# Designing a minibinder for a HypC/HybG/HupF family chaperone

Target sequence: MDNKNSMCLAIPGKIIKLNGMEALIEYPGENRKAFLGDDVKAKLGDYVLVQMGVVIRKLTSRQAKASLQAWTKPQDNLPVTTT

Starting binder, 94 residues: SELIRVFEEYKQNFFDFAAFIKDSRASGKLGFMSQSEIDLVFEIVGLLGGFLDGAKALIESGLLSPKEIEELMENMRLNMKIIRIITRVVDKNN

Folding the sequences together gives this model.
């Protein structure tokens, strides 16, 4: 099971709530929970990448903007982050 | 081959991790976590196991292009990082 979307580009989500190690991540059309350990120093309002339900990277504002612009183009195969 | 080596490493990491989490719950070592956080961790274990099953099937199919092989290996490495993130959190709190 090779997931090109996980390798090349995942849709960024915005942290809108934190409770301990549980982050609520806002995506277009839905919110999803993700695990936030201490390896990624992310906080409320940050944009992040999530893999397998785990926050794996914090994005800069510039990186988030660029990634979201790519994802907003009309497309049948738009990648999504899943947990 | 490198693909097989990375796959065997991921497989070993996943089974060790699944056992570690199961044993940690049984021994009370997840007590620093809320039930919601524990449920999330077990959901993640399920996702990592599902990925292992899918990777095995793709490798056994013999149908992966060189590019798809590289992408699969990168995903396996990323999933091993995820295992380390969670393991570290549990270890640090015990």
């Amino acid at each position: 099971m090779d997931n090109k979307n996980s390798m090349c580009l995942a849709i960024p989500g915005k942290i809108i709530k934190l409770n301990g190690m549980e982050a609520l991540i806002e995506y277009p059309g839905e919110n999803r929970k993700a695990f936030l350990g201490d390896d990624v120093k992310a906080k409320l309002g940050d944009y992040v990448l999530v893999q397998m339900g785990v926050v794996i990277r914090k994005l800069t504002s510039r990186q988030a903007k660029a990634s979201l612009q790519a994802w907003t183009k009309p497309q049948d195969n738009l990648p999504v982050t899943t947990t | 081959s490198e693909l097989i080596r990375v796959f065997e490493e991921y497989k070993q990491n996943f089974f060790d991790f699944a056992a570690f989490i199961k044993d940690s719950r049984a021994s009370g070592k997840l007590g620093f976590m809320s039930q919601s956080e524990i449920d999330l961790v077990f959901e993640i274990v399920g996702l990592l196991g599902g990925f292992l099953d899918g990777a095995k099937a793709l490798i056994e199919s013999g149908l992966l292009s060189p590019k798809e092989i590289e992408e699969l290996m990168e995903n396996m490495r990323l999933n091993m990082k995820i295992i380390r993130i969670i393991t570290r959190v549990v270890d640090k709190n015990n």

The target is a hydrogenase formation chaperone from candidate-phyla bacteria. Its site combines hydrophobic residues (Met21, Phe35, Met52, Val54, Ile56) with polar Gln51 and acidic Glu22, Asp38 and Asp39, and meets mainly the binder's second and third helices. All structures and binding changes here are computed, not measured. Each variant modifies the current lead, initially the starting binder.

## Glutamate 74 to methionine, arginine 88 to tyrosine

Q: In helix 3, Glu74 has no steady target contact, while Arg88 forms salt bridges with target Asp38 and Asp39. Do these substitutions strengthen binding?

A: No, predicted binding weakens. Met74 stays unengaged and Tyr88 only grazes Asp38, suggesting that the lost charge pairing matters.

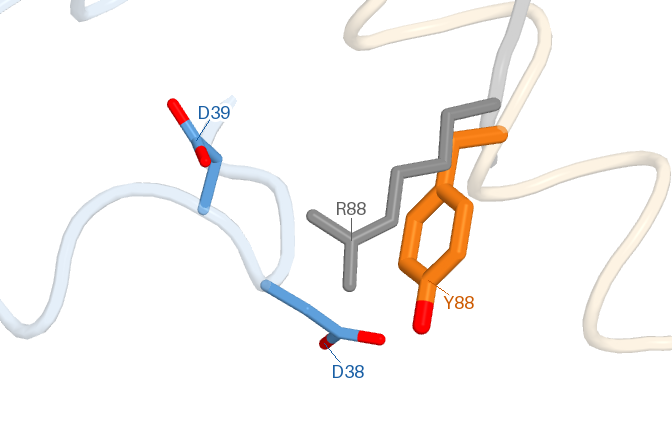
Arginine 88 (gray) to tyrosine (orange), with target Asp38 and Asp39 (blue). Here and below, any dashes link polar atoms that lie close in one sampled model; some don't hold up in repeat predictions, and the text doesn't count them.

## Lysine 81 to isoleucine

Q: Lys81 in helix 3 brushes target Ile56. Is isoleucine worth trying?

A: Probably not; binding is predicted to fall. Ile81 finds no steady partner, and binder Ile85 loses target Asp39, which may contribute.

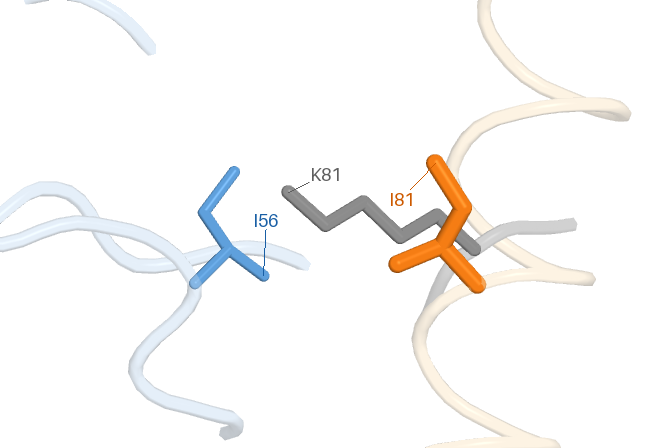
Lysine 81 to isoleucine, with target Ile56.

## Lysine 22 to arginine

Q: Lys22 in helix 1 lies outside the interface. How does the arginine variant compare with the current lead?

A: Predicted affinity matches closely, and lysine stays. Arg22 does not engage the target either.

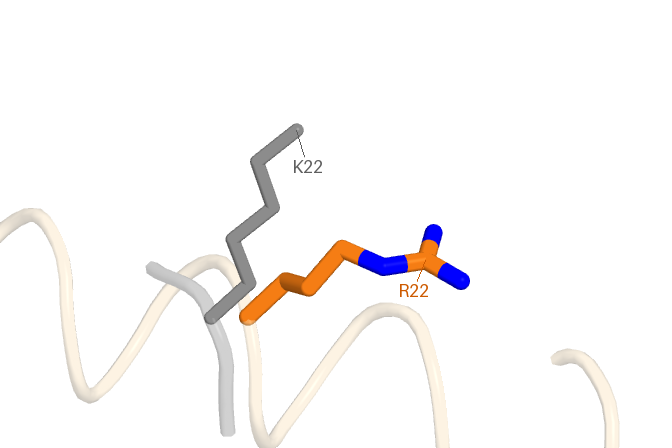
Lysine 22 to arginine, with no target residue nearby.

## Isoleucine 86 to tryptophan

Q: Ile86 in helix 3 rests against target Phe35. Is tryptophan worse?

A: Yes, it is predicted to be worse. Trp86 keeps Phe35 and hydrogen-bonds to target Met52's backbone, but the binder shifts. Despite gains elsewhere, its Ser36 and Glu37 lose hydrogen bonds and Phe32 leaves target Met21. The ring is probably too bulky.

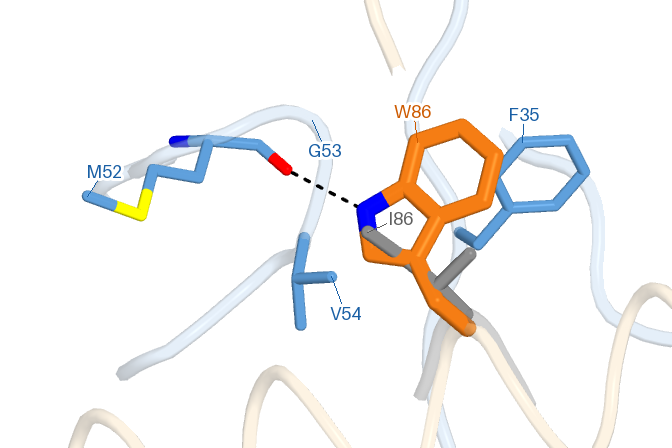
Isoleucine 86 to tryptophan, the old binder overlaid on the new pose, with target Phe35 and Met52.

## Leucine 40 to tryptophan, leucine 78 to serine

Q: Leu40 in helix 2 touches target Ala34 and Phe35; Leu78 in helix 3 touches target Gln51 and Ile56. Does this pair strengthen binding?

A: No, predicted binding weakens sharply, and the binder cannot be placed reliably. Crowding at 40 or lost packing at 78 could be responsible.

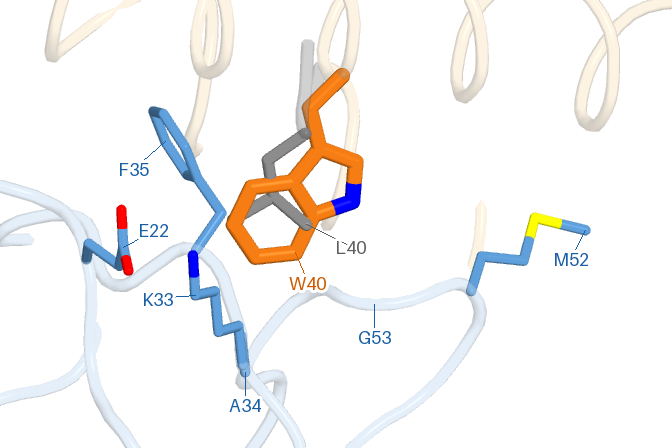
Leucine 40 to tryptophan, with target Lys33, Ala34 and Phe35.

## Leucine 47 to phenylalanine, leucine 72 to isoleucine

Q: Leu47 in helix 2 lies against target Met52; Leu72 in helix 3 has no steady partner. Are these substitutions worthwhile?

A: Probably not; weaker binding is expected. Phe47 keeps Met52 and adds target Gly53, while Ile72 stays unengaged. The contacts do not explain the loss.

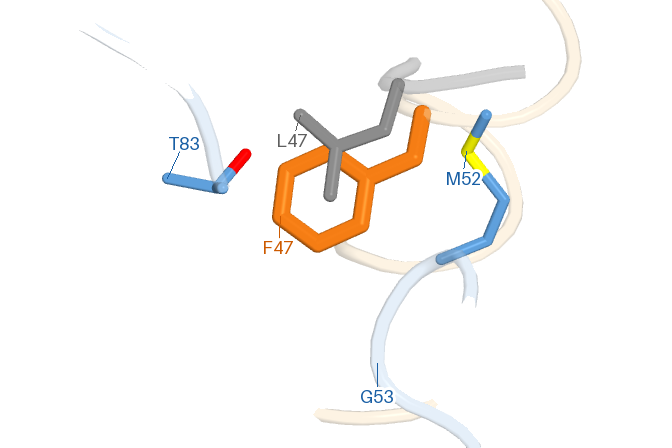
Leucine 47 to phenylalanine, with target Met52 and Gly53.

## Isoleucine 85 to proline

Q: Ile85 in helix 3 touches target Asp39 and Val54. How does proline compare?

A: It is predicted to bind better and becomes the current lead. Pro85 keeps only Asp39, while binder Leu40 gains target Glu22 and Lys33. Proline usually disrupts helices, but here a local bend might improve the fit.

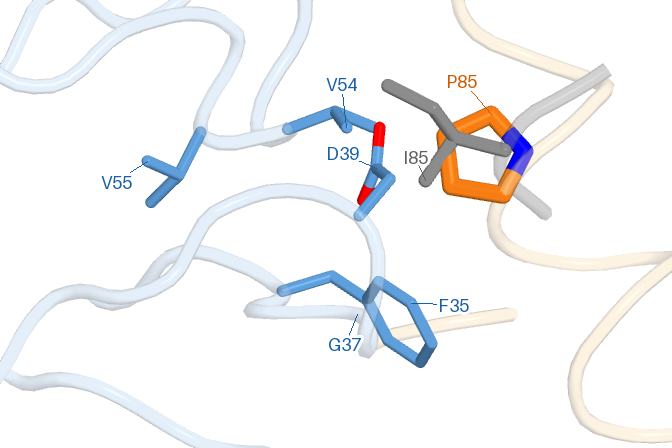
Isoleucine 85 to proline, with target Phe35, Asp39 and Val54.

## Asparagine 79 to alanine, lysine 92 to glutamine

Q: In helix 3, Asn79 hydrogen-bonds to target Gln51 and touches Met52; Lys92 forms a salt bridge with target Asp38. Is this variant worse?

A: Yes, far worse in the prediction. Ala79 retains only Met52, Gln92 skims Asp38, and binder Ile82 loses Gln51. Either missing polar interaction could matter.

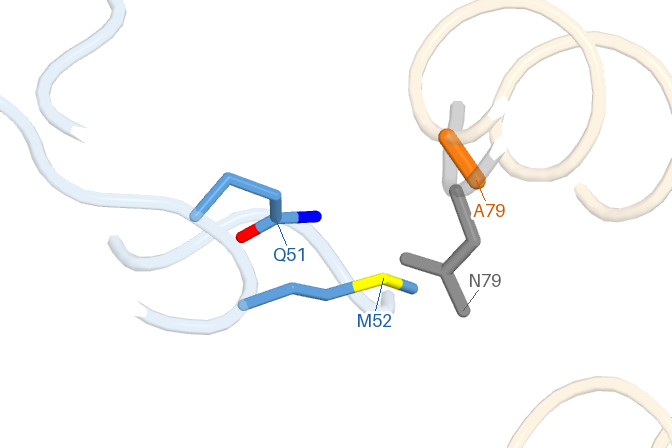
Asparagine 79 to alanine, with target Gln51 and Met52.

## Asparagine 79 to alanine, arginine 88 to proline

Q: Asn79 bonds to target Gln51, while Arg88 now only grazes target Asp38 and Asp39. Does this pair bring stronger binding?

A: No, predicted binding drops steeply, leaving no trustworthy placement. Both Ala79 variants fare badly, implicating the hydrogen bond without isolating it; another proline could also damage helix 3.

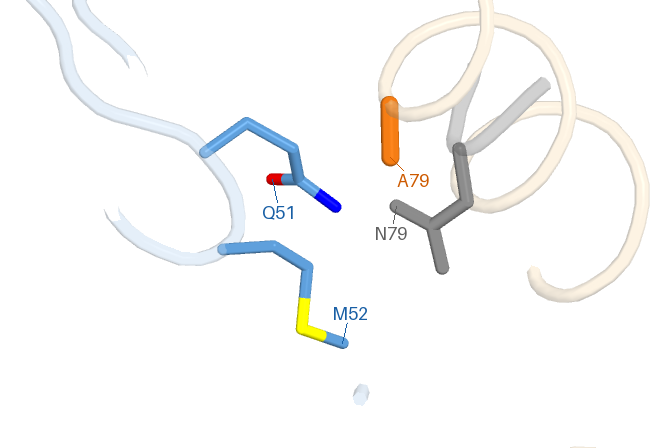
Asparagine 79 to alanine, overlaid on the earlier pose, with target Gln51 and Met52.

## Leucine 47 to arginine, isoleucine 82 to alanine

Q: Leu47 touches target Met52; Ile82 in helix 3 meets target Gln51, Met52 and Val54. Is this pair worth making?

A: Probably, yes. A gain is predicted, and both join Pro85 in the current lead. Arg47 keeps Met52, Ala82 keeps Gln51 and Val54, and Pro85 reaches Val54, though Leu40 loses its added contacts. Alanine may let the helix settle closer, but neither substitution is tested alone.

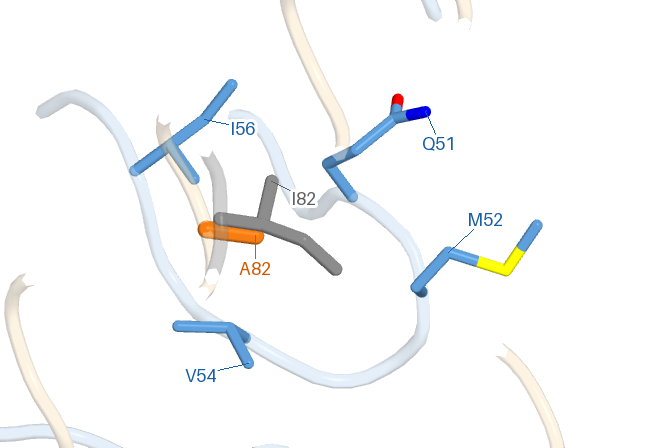
Isoleucine 82 to alanine, with target Gln51, Met52 and Val54.

## Glutamate 37 to aspartate, glutamate 71 to methionine

Q: Glu37 in helix 2 touches and hydrogen-bonds with target Met21 and Glu22; Glu71 in helix 3 lacks a steady partner. Is this variant worse?

A: Yes, much worse by prediction, with no dependable pose. Aspartate may be too short to reach Met21's backbone, although Met71 could share the blame.

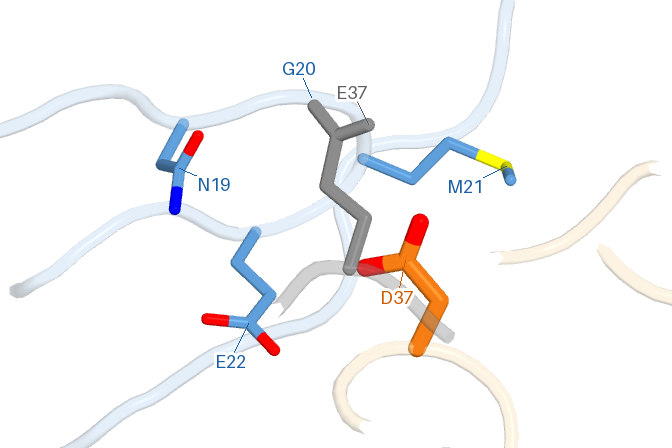
Glutamate 37 to aspartate, with target Met21 and Glu22.

## Leucine 40 to isoleucine

Q: Leu40 sits against target Ala34 and Phe35. Does its isomer strengthen binding?

A: No, modelled binding weakens. Ile40 keeps Phe35 but trades Ala34 for target Glu22 and Lys33. Branching nearer the backbone may fit this surface less well.

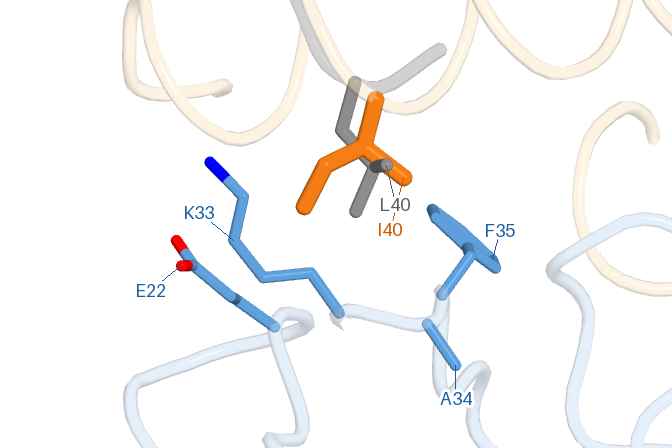
Leucine 40 to isoleucine, with target Glu22, Lys33, Ala34 and Phe35.

## Serine 36 to arginine

Q: Ser36 in helix 2 hydrogen-bonds to target Glu22. Is arginine worth it?

A: Not for binding; no change is expected, so serine stays. Salt bridges join Arg36 to Glu22 and binder Glu43 to target Lys33. The cost of shedding water may offset them.

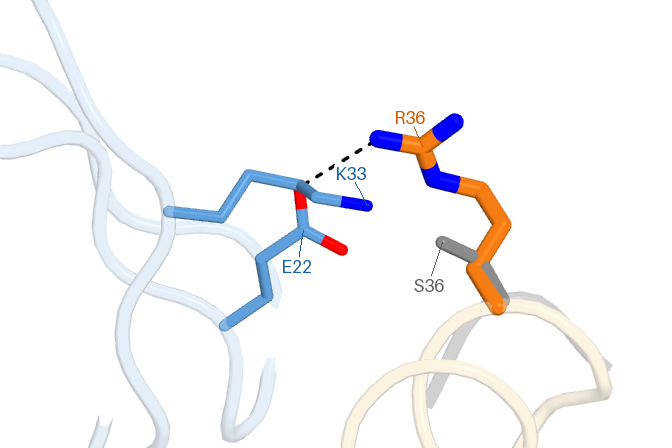
Serine 36 to arginine, with target Glu22 and Lys33.

## Glutamate 71 to tyrosine

Q: Glu71 makes no lasting target contact. How does tyrosine compare?

A: It closely matches the current lead in predicted affinity and is not kept. Tyr71 reaches target Met7, and binder Asn75 hydrogen-bonds to target Gln51, apparently adding little.

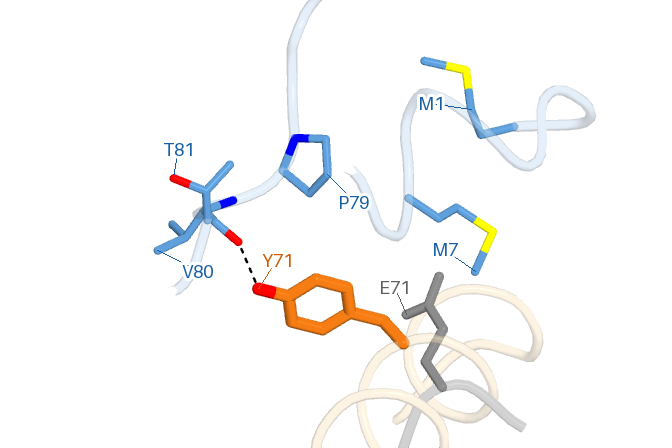
Glutamate 71 to tyrosine, with target Met1 and Met7.

## Lysine 81 to alanine, isoleucine 86 to leucine

Q: Lys81 grazes target Ile56, and Ile86 meets target Phe35. Is this variant worse?

A: Yes, computed binding is worse. Ala81 is unengaged, while Leu86 touches Phe35 and target Val54. These contacts offer no clear cause.

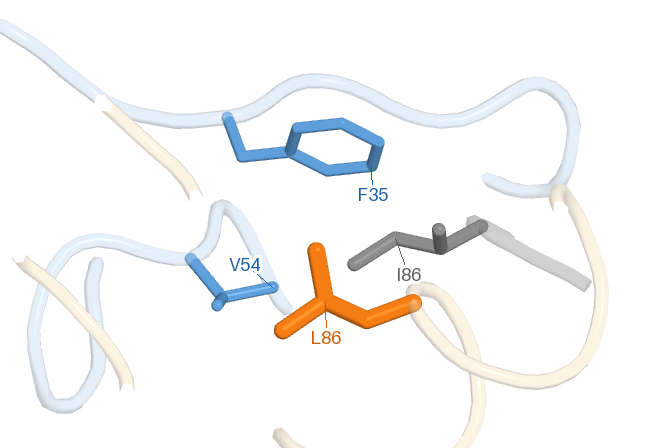
Isoleucine 86 to leucine, with target Phe35 and Val54.

## Leucine 40 to isoleucine, glutamate 71 to arginine

Q: Leu40 contacts target Ala34 and Phe35; Glu71 is unengaged. Does this pair improve binding?

A: No, predicted binding weakens. Ile40 again gives up Ala34, and Arg71 only brushes target Met7. Given its result alone, Ile40 is the likelier cause.

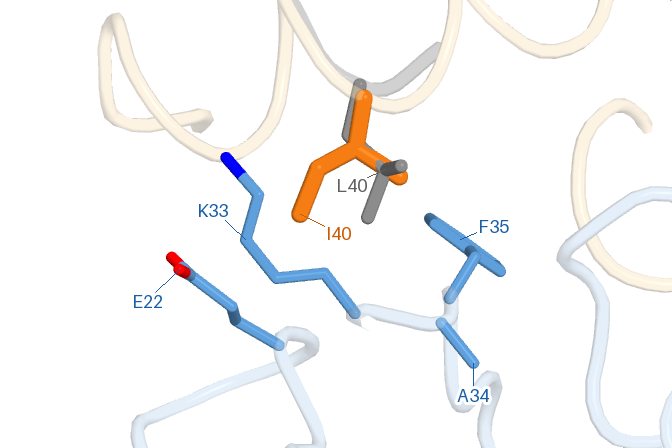
Leucine 40 to isoleucine, with target Glu22, Lys33, Ala34 and Phe35.

## Glycine 31 to serine, lysine 81 to isoleucine

Q: Gly31, in a loop, has no steady partner; Lys81 skims target Ile56. Are these substitutions worthwhile?

A: Probably, yes. A gain is predicted, and both enter the current lead. Ser31 stays unengaged, but Ile81 now nestles against Ile56. Since Ile81 hurt the starting binder, the intervening substitutions may have repositioned it, or Ser31 may help indirectly.

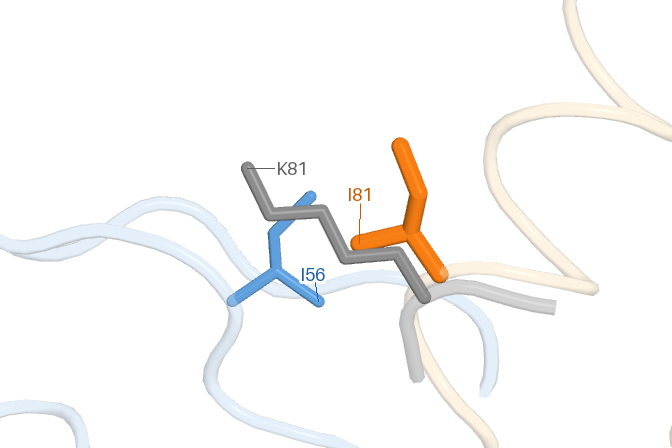
Lysine 81 to isoleucine, with target Ile56.

## Lysine 22 to arginine

Q: Lys22 still lies outside the interface. How does arginine compare in this background?

A: Predicted affinity is again about equal, and lysine stays. Arg22 still finds no target partner.

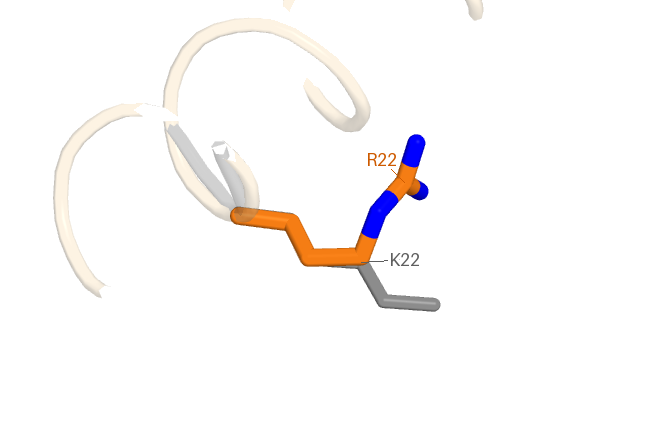
Lysine 22 to arginine, the old binder overlaid on the new pose, with no target residue nearby.

## What this target wants

The best design carries Ser31, Arg47, Ile81, Ala82 and Pro85. It is predicted to bind far better than the start, with a confidently modelled interface.

Final sequence: SELIRVFEEYKQNFFDFAAFIKDSRASGKLSFMSQSEIDLVFEIVGRLGGFLDGAKALIESGLLSPKEIEELMENMRLNMIAIRPITRVVDKNN

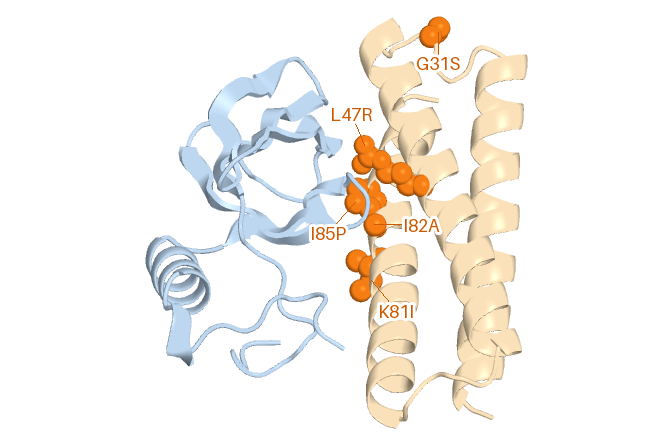
The final complex, target pale blue and binder pale orange, with substituted side chains as orange spheres.

The predictions favor close hydrophobic packing. Binder Phe32, Met33 and Val89 cover target Met21; Leu40, Val41 and Ile86 meet target Phe35; and Arg47, Leu48 and Phe51 flank target Met52. Ile44 and compact Ala82 and Pro85 suit target Val54, and in this setting Ile81 suits target Ile56.

They also favor keeping the polar anchors: binder Glu37 to target Met21's backbone, Asn79 to target Gln51, and positive side chains at 88 and 92 beside target Asp38, although this evidence comes from paired substitutions.

The predictions argue against tryptophan at 86 and isoleucine at 40, and show no benefit from arginine at 22 or 36 or tyrosine at 71. Fit appears to matter more than extra contacts, and a substitution's value can depend on those that accompany it.